# Reshaping a nanobody against an archaeal HIT domain protein

The starting design was a 113-residue nanobody aimed at a HIT domain-containing protein from a Thermoplasmata archaeon. All structures and binding effects described here were computed, and none were measured.

Target sequence: MPPGTPSAEPCIFCDIVAHRAPAYLVYEDAEAIAFLDIFPFTRGHLLVVPRHHVPRLTDLAPEEHAPYIRALATICRRAERLSPDYNVTLNQGAAAGQIVFHLHFHVIPRYGEANPFTPSARRRLSEEEARALVAELSPP

Starting nanobody: QVQLVESGGGLVQPGRSLRLSCAASGYTIRIYTMAWYRQAPGKQRELVASIYYNDFTRYADSVKGRFTISRDNGKNTVYLQMNSLKPEDTAVYYCNVNVGKYWGQGTQVTVSS

In silico complex, binder last:
Amino acid sequence: MPPGTPSAEPCIFCDIVAHRAPAYLVYEDAEAIAFLDIFPFTRGHLLVVPRHHVPRLTDLAPEEHAPYIRALATICRRAERLSPDYNVTLNQGAAAGQIVFHLHFHVIPRYGEANPFTPSARRRLSEEEARALVAELSPP
Amino acid sequence: QVQLVESGGGLVQPGRSLRLSCAASGYTIRIYTMAWYRQAPGKQRELVASIYYNDFTRYADSVKGRFTISRDNGKNTVYLQMNSLKPEDTAVYYCNVNVGKYWGQGTQVTVSS
Repeated sequence: MPPGTPSAEPCIFCDIVAHRAPAYLVYEDAEAIAFLDIFPFTRGHLLVVPRHHVPRLTDLAPEEHAPYIRALATICRRAERLSPDYNVTLNQGAAAGQIVFHLHFHVIPRYGEANPFTPSARRRLSEEEARALVAELSPP
Repeated sequence: QVQLVESGGGLVQPGRSLRLSCAASGYTIRIYTMAWYRQAPGKQRELVASIYYNDFTRYADSVKGRFTISRDNGKNTVYLQMNSLKPEDTAVYYCNVNVGKYWGQGTQVTVSS
């Protein structure tokens, strides 16, 4: 069995990277892909995902660090079209709240609200709002 | 504590249908990837179907068009509808939460005349 490729386990982010599963994409390059979180904390909540399936930042090969961080910075600049203020967060491990074990940063625009990070605030993103956000966050 | 309990297995004739259920407790299935696996005697466990948090589904080639995975978030339950069953579908069927951490104890499906 090839190292780092569990043949039997499903991964939604691997399927999105391979265009086998749908996502509201706003960015992709050879190293990374970014798309809307469908259960956002705030309007425009983005996920930035390396194409390589590793669960943790510390599992990503050193030569992949710079391209991945460049993709993250690009997405942060896209988020600035929505708000100058945003959180960039990483949950590493189940105890830290990681649910999908394919490395991803969250970029979460902030709009002056008190605390959006509650479970009850997360609702499924509508297709209409997703399309509007994709148009707003894609290249001109 | 997370628990997954499979049910709905049994002995059926080829061509018939069964619906498996996987009731989850200790967490909400809405945001997780849920999957059905099966293991026939002397064979490795194989992925049969998965349903992702965005409701996208994947199937093994051997079951496409015959099996349907679904979930009811209100009942915290995942289902596998198995139609047109064949003897080669005989196996113990397991429900799993993505990341491999939580497995049910399995339910036996036997397809035989």

Numbering runs sequentially along each chain rather than following an antibody scheme.

The nanobody's CDR2 loop made most of the contacts. Its Y52 lay against target P10, C11, I12 and D15, hydrogen-bonding to D15, while Y53 and F56 covered neighboring patches. Binder D55 and R58 formed salt bridges with target R124 and D15, respectively. In CDR1, I31 and Y32 leaned on target I99, and binder T33, L47 and S50 gathered around target P10.

A script chose the changes, making each mutant from the best design so far.

## R58N+V99G

R58N+V99G appeared neutral for predicted binding. In CDR2, R58 had paired with target D15 but also sat near the like-charged target R20. Asparagine only grazed D15, so losing an attraction and a repulsion together may have evened out. Binder position 99, in CDR3, touched the target lightly with either residue. The starting design stayed.

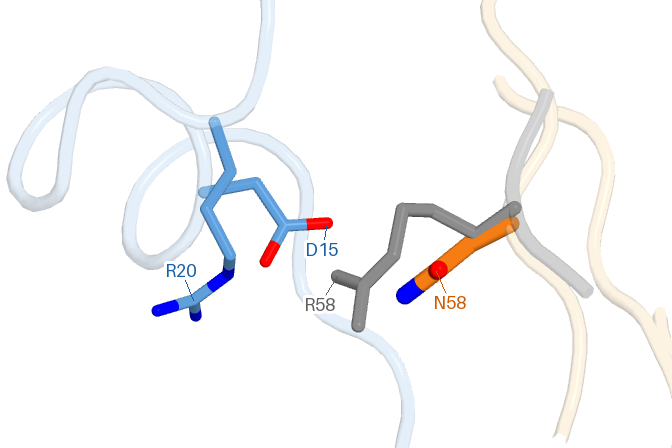
R58N near target D15 and R20, with the old side chain in gray, the new one in orange and target residues in blue. Throughout, dashed lines are the polar contacts of just the one model drawn; the text goes by what most predictions agree on, which may be fewer bonds.

## Y32V+F56Q

With Y32V+F56Q in place, predicted binding was far weaker than for the starting design. Binder Y32 had rested on target I99, and F56 on target R20, A21 and P22. The mutant could not be placed reliably on the target. Losing two broad aromatic surfaces may explain that, though their effects could not be separated. Both changes were dropped.

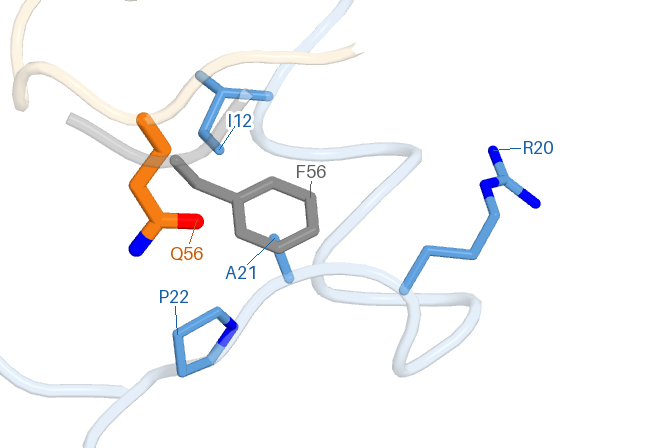
F56Q beside target I12, R20, A21 and P22.

## I31F+Y32D+Y53I

I31F+Y32D+Y53I was predicted to make the nanobody a better binder. Position 31 switched partners, from target I99 to F39 and R122, where a phenyl ring could suit both the aromatic neighbor and the arginine's long side chain. D32 only brushed target I99. Binder Y53 had spanned target I12, F13, I38 and F39, whereas isoleucine settled against F39.

The new ring may have outweighed the lost contacts, but no change was tested alone. All three were carried forward.

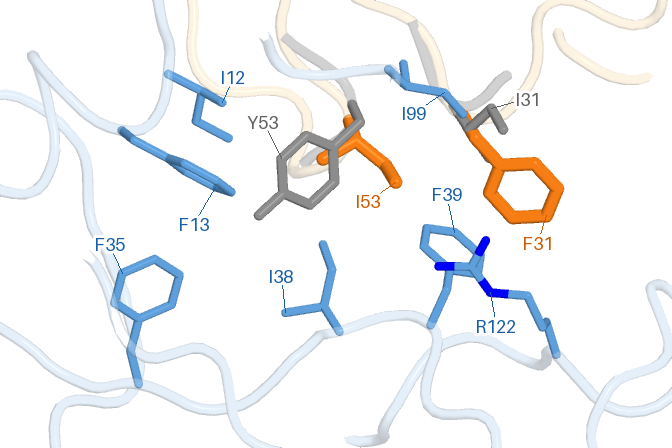
Y53I and I31F among target I12, F13, I38, F39, I99 and R122.

## D32Y+T33S+R58N

Introducing D32Y+T33S+R58N gave much looser predicted binding, with no dependable bound structure. The mutant restored the original tyrosine at 32, trimmed a methyl group from the threonine against target P10, and removed the salt bridge to target D15. Both Y32 and N58 had been tolerated earlier, so the trouble may have come from T33S or from the combination in this new setting. None was kept.

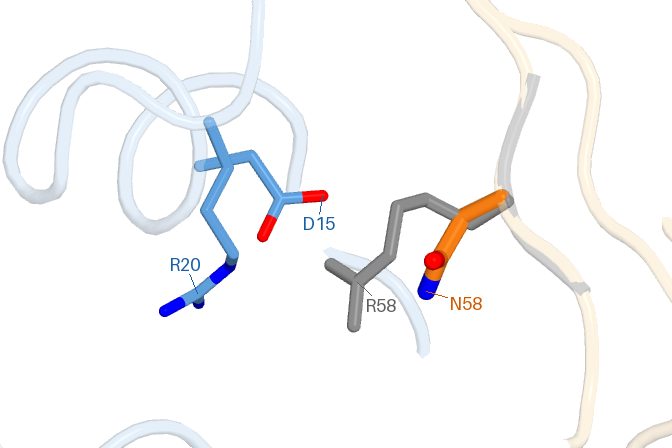
R58N near target D15 and R20, laid onto the earlier design's pose.

## R30Q+R58Q

For R30Q+R58Q, predicted affinity fell far below that of the best design so far. In CDR1, R30 had lain against target F39, while R58 paired with target D15. Glutamine is shorter and uncharged, so it may have served neither partner well. The modelled placement was too uncertain to show new contacts, and both arginines stayed.

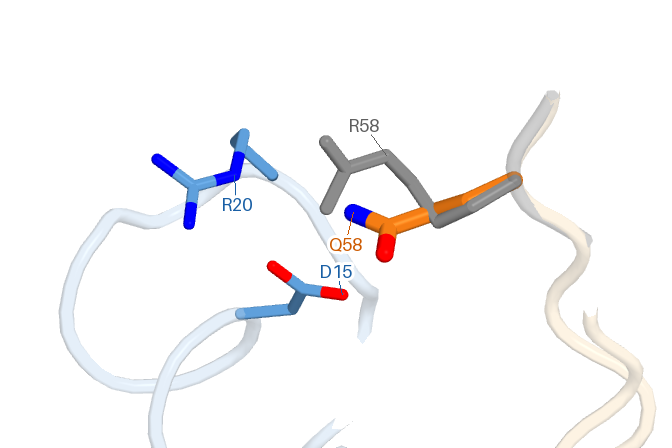
R58Q near target D15 and R20, laid onto the earlier design's pose.

## R30K+D55E

The R30K+D55E interface was predicted to bind better. Both changes preserved charge, yet K30 only skimmed target F39, and E55 no longer made the salt bridge to target R124. Binder N54 also lost its backbone hydrogen bond to R124, while D32 moved into closer contact with target I99.

These contacts, mostly losses, did not explain the gain, though they suggested that the links to R124 were dispensable. This mutant became the best design so far.

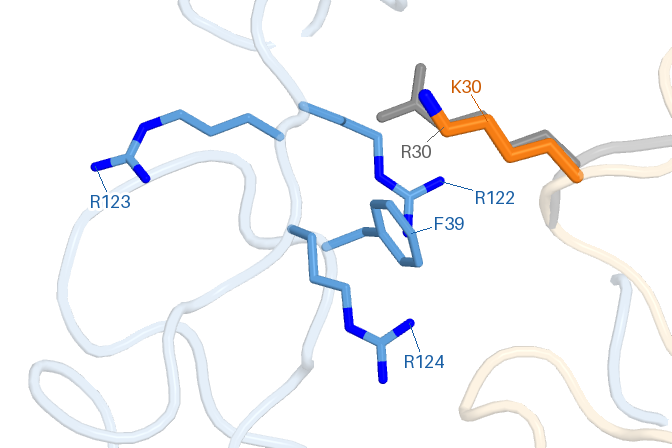
R30K beside target F39, R122, R123 and R124.

## K30R+K101T

K30R+K101T appeared to compromise predicted binding. Arginine regained fuller contact with target F39. In CDR3, binder K101 had lightly touched target A94, and threonine instead just reached target F101. Undoing the earlier R30K or shortening the CDR3 lysine could each have been responsible, and the contacts did not say which. Both lysines were retained.

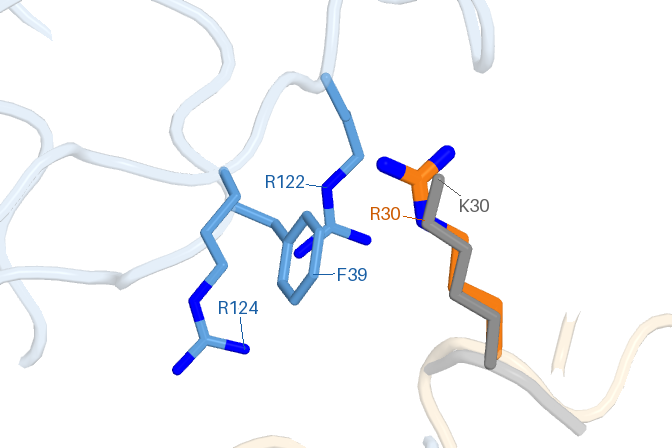
K30R beside target F39, R122 and R124.

## D32Q+Y52R

With D32Q+Y52R, modelled binding was far weaker than for the best design so far. Binder Y52 had covered target P10, C11, I12 and D15, hydrogen-bonding to both D15 and the C11 backbone. Arginine could in principle pair with D15, but it probably could not replace the rigid ring's fit. D32Q also altered a contact with target I99. No trustworthy complex emerged, and the mutant was set aside.

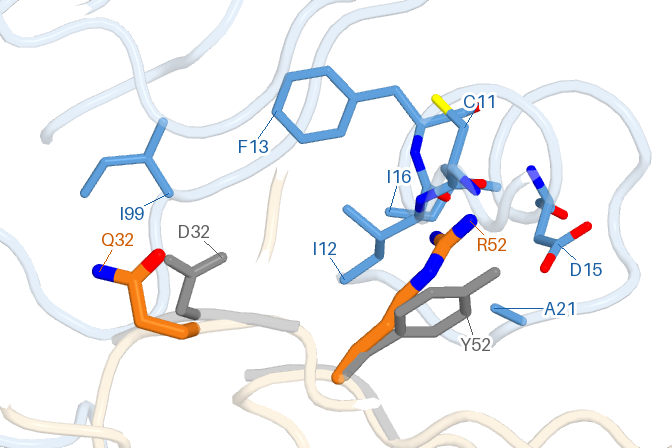
Y52R and D32Q near target C11, I12, D15 and I99, laid onto the earlier design's pose.

## S50G+Y52P+F56L

S50G+Y52P+F56L was predicted to leave a far poorer binder, whose position on the target was unresolved. The changes stripped away a side chain touching target P10, the hydrogen-bonding tyrosine, and the ring against target R20, A21 and P22. Glycine and proline may also have reshaped the CDR2 backbone. All three were discarded.

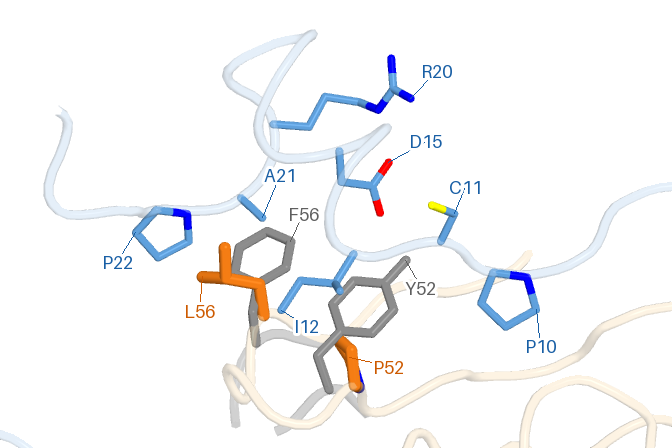
Y52P and F56L near target P10, I12, D15, R20 and P22, laid onto the earlier design's pose.

## F31Y+Y52R+E55W

Bringing in F31Y+Y52R+E55W loosened predicted binding sharply. It added a hydroxyl to the ring against target F39 and R122, and put a bulky side chain where E55 had lightly met target R124. As with the previous Y52R mutant, no credible binding arrangement was found, which made the shared loss of Y52 the leading suspect. Nothing was carried forward.

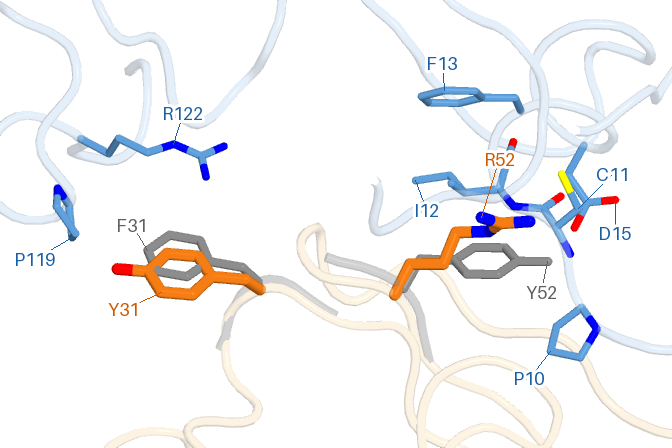
Y52R and F31Y near target P10, I12, D15 and R122, laid onto the earlier design's pose.

## N98G+V99G

For N98G+V99G, predicted affinity improved over the best design so far. In CDR3, N98 had grazed target I99 and F101, and binder V99 had rested against target E9. The glycines gave up most of that contact. Nearby, however, binder K101 gained a hydrogen bond to the backbone of target I99 and settled against target F101.

A slimmer, more flexible loop may have let the lysine reach this site. V99G had also been part of the neutral first mutant, so any benefit may depend on N98G or on the intervening changes. Both glycines were kept.

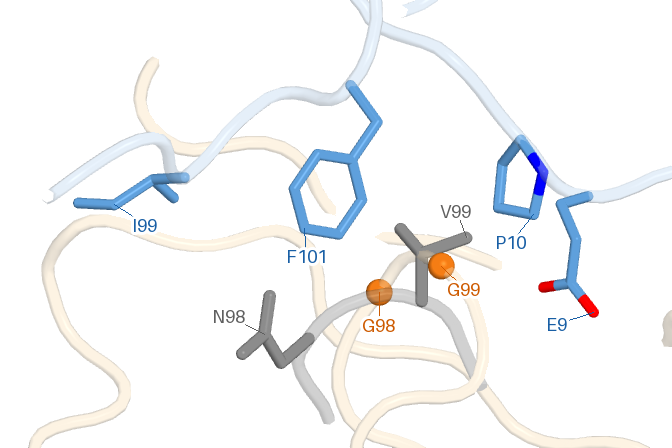
V99G and N98G beside target E9, P10, I99 and F101.

## K30V+Y52I

The K30V+Y52I interface was predicted to bind far worse. Binder K30, by then lying against target F39, became a short branched residue. Isoleucine kept position 52 hydrophobic but had no side-chain group to hydrogen-bond with target C11 or D15. The complex could not be modelled with confidence, hinting that hydrophobicity was not enough there, though K30V may have contributed. Both were rejected.

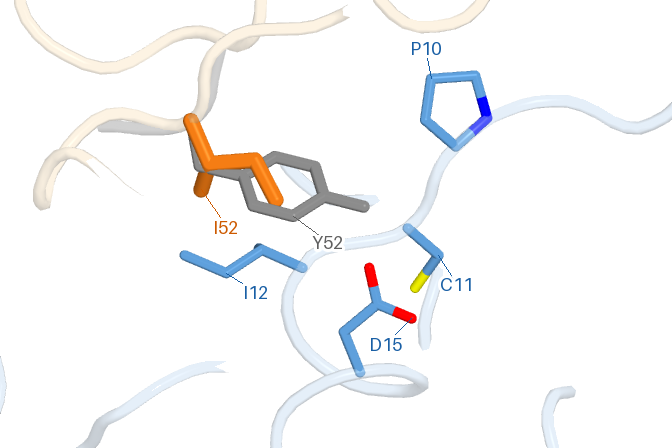
Y52I near target P10, C11, I12 and D15, laid onto the earlier design's pose.

## Y52F+N96D

Y52F+N96D appeared to compromise predicted binding severely, leaving no reliable placement. Phenylalanine preserved the ring but lacked tyrosine's hydroxyl, pointing to the hydrogen bonds with target C11 and D15 as important. Binder N96 had no consistent target contact, although a new charge there could have disturbed CDR3 itself. Neither change was adopted.

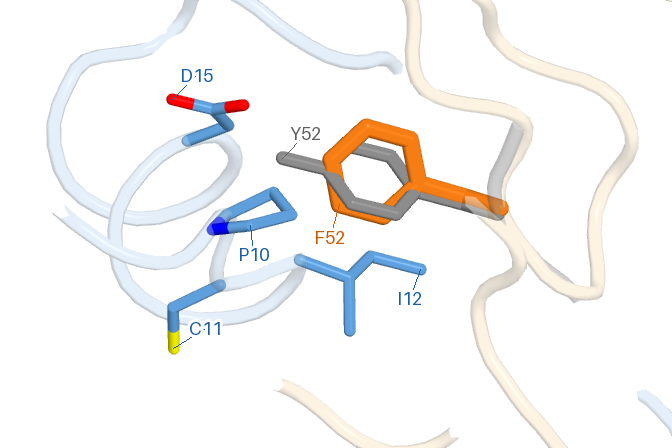
Y52F near target P10, C11, I12 and D15, laid onto the earlier design's pose.

## F31H+I53P

With F31H+I53P in place, predicted binding was far weaker than for the best design so far. H31 still lay against target F39 and R122. Proline, however, made only glancing contacts where I53 had sat firmly against target I38 and F39. Binder Y52 and K101 lost their hydrogen bonds to the backbones of target C11 and I99, respectively.

Proline may have shifted CDR2 and unsettled the wider interface, though the more polar histidine could share the blame. The mutant was dropped.

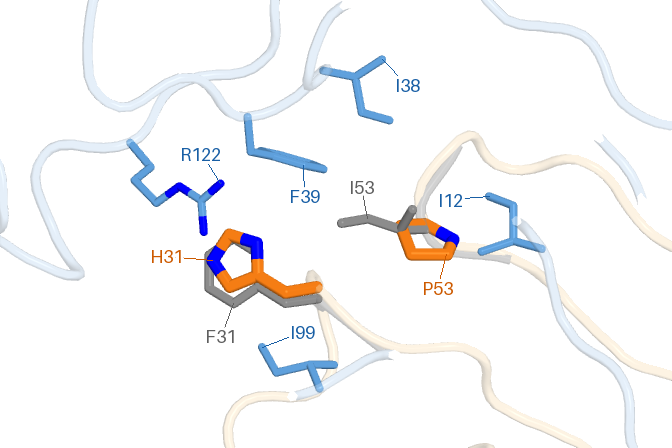
I53P and F31H among target I12, I38, F39, I99 and R122.

## F31W+R58L

F31W+R58L was predicted to make a much poorer binder. Tryptophan may have been too large for the space by target F39 and R122, and leucine could not keep the salt bridge with target D15. Without a dependable structure, neither explanation could be checked. Binder F31 and R58 stayed.

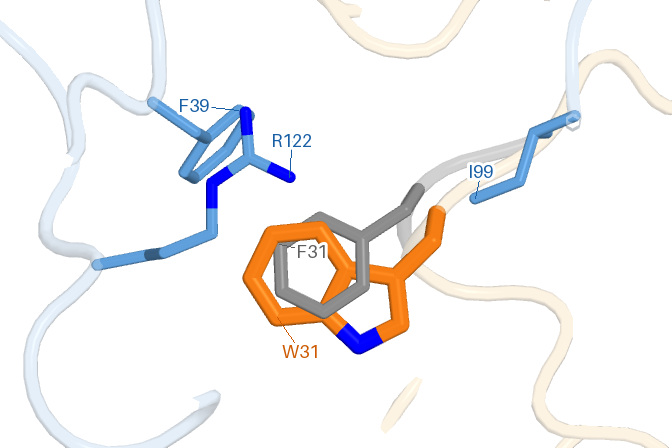
F31W near target F39, I99 and R122, laid onto the earlier design's pose.

## The final design

The best design overall combined R30K+I31F+Y32D+Y53I+D55E+N98G+V99G. It was predicted to bind far better than the start, with moderate confidence in the modelled interface.

Final nanobody: QVQLVESGGGLVQPGRSLRLSCAASGYTIKFDTMAWYRQAPGKQRELVASIYINEFTRYADSVKGRFTISRDNGKNTVYLQMNSLKPEDTAVYYCNVGGGKYWGQGTQVTVSS

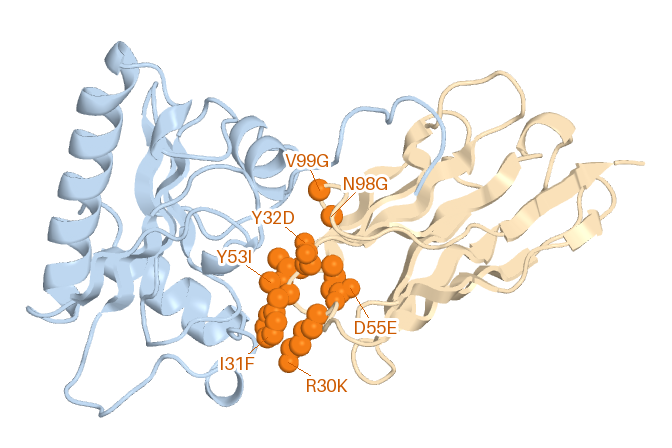
The whole final complex, with the target in pale blue, the binder in pale orange and side chains that differ from the start as orange spheres.

## What this target wants

The predictions favored a tyrosine at binder position 52, covering target P10 through I12 and hydrogen-bonding to C11 and D15. Every mutant that replaced it fared far worse, although each carried other changes too. Around it, the favored design kept T33, L47 and S50 against target P10, and an aromatic F56 against target R20, A21 and P22. Binder R58 paired with target D15, and its replacement was tolerated only in the first mutant.

At target F39, the models favored a hydrophobic pair, binder F31 and I53, with K30 alongside. At target I99 and F101, they favored binder D32 and K101, with glycines at binder 98 and 99 that may give the lysine room. A salt bridge to target R124 appeared unnecessary.

Since changes always came in groups, the warnings apply to combinations. The predictions disfavored those that removed Y52 or F56, put proline into CDR2, or swapped F31 for a larger or more polar ring.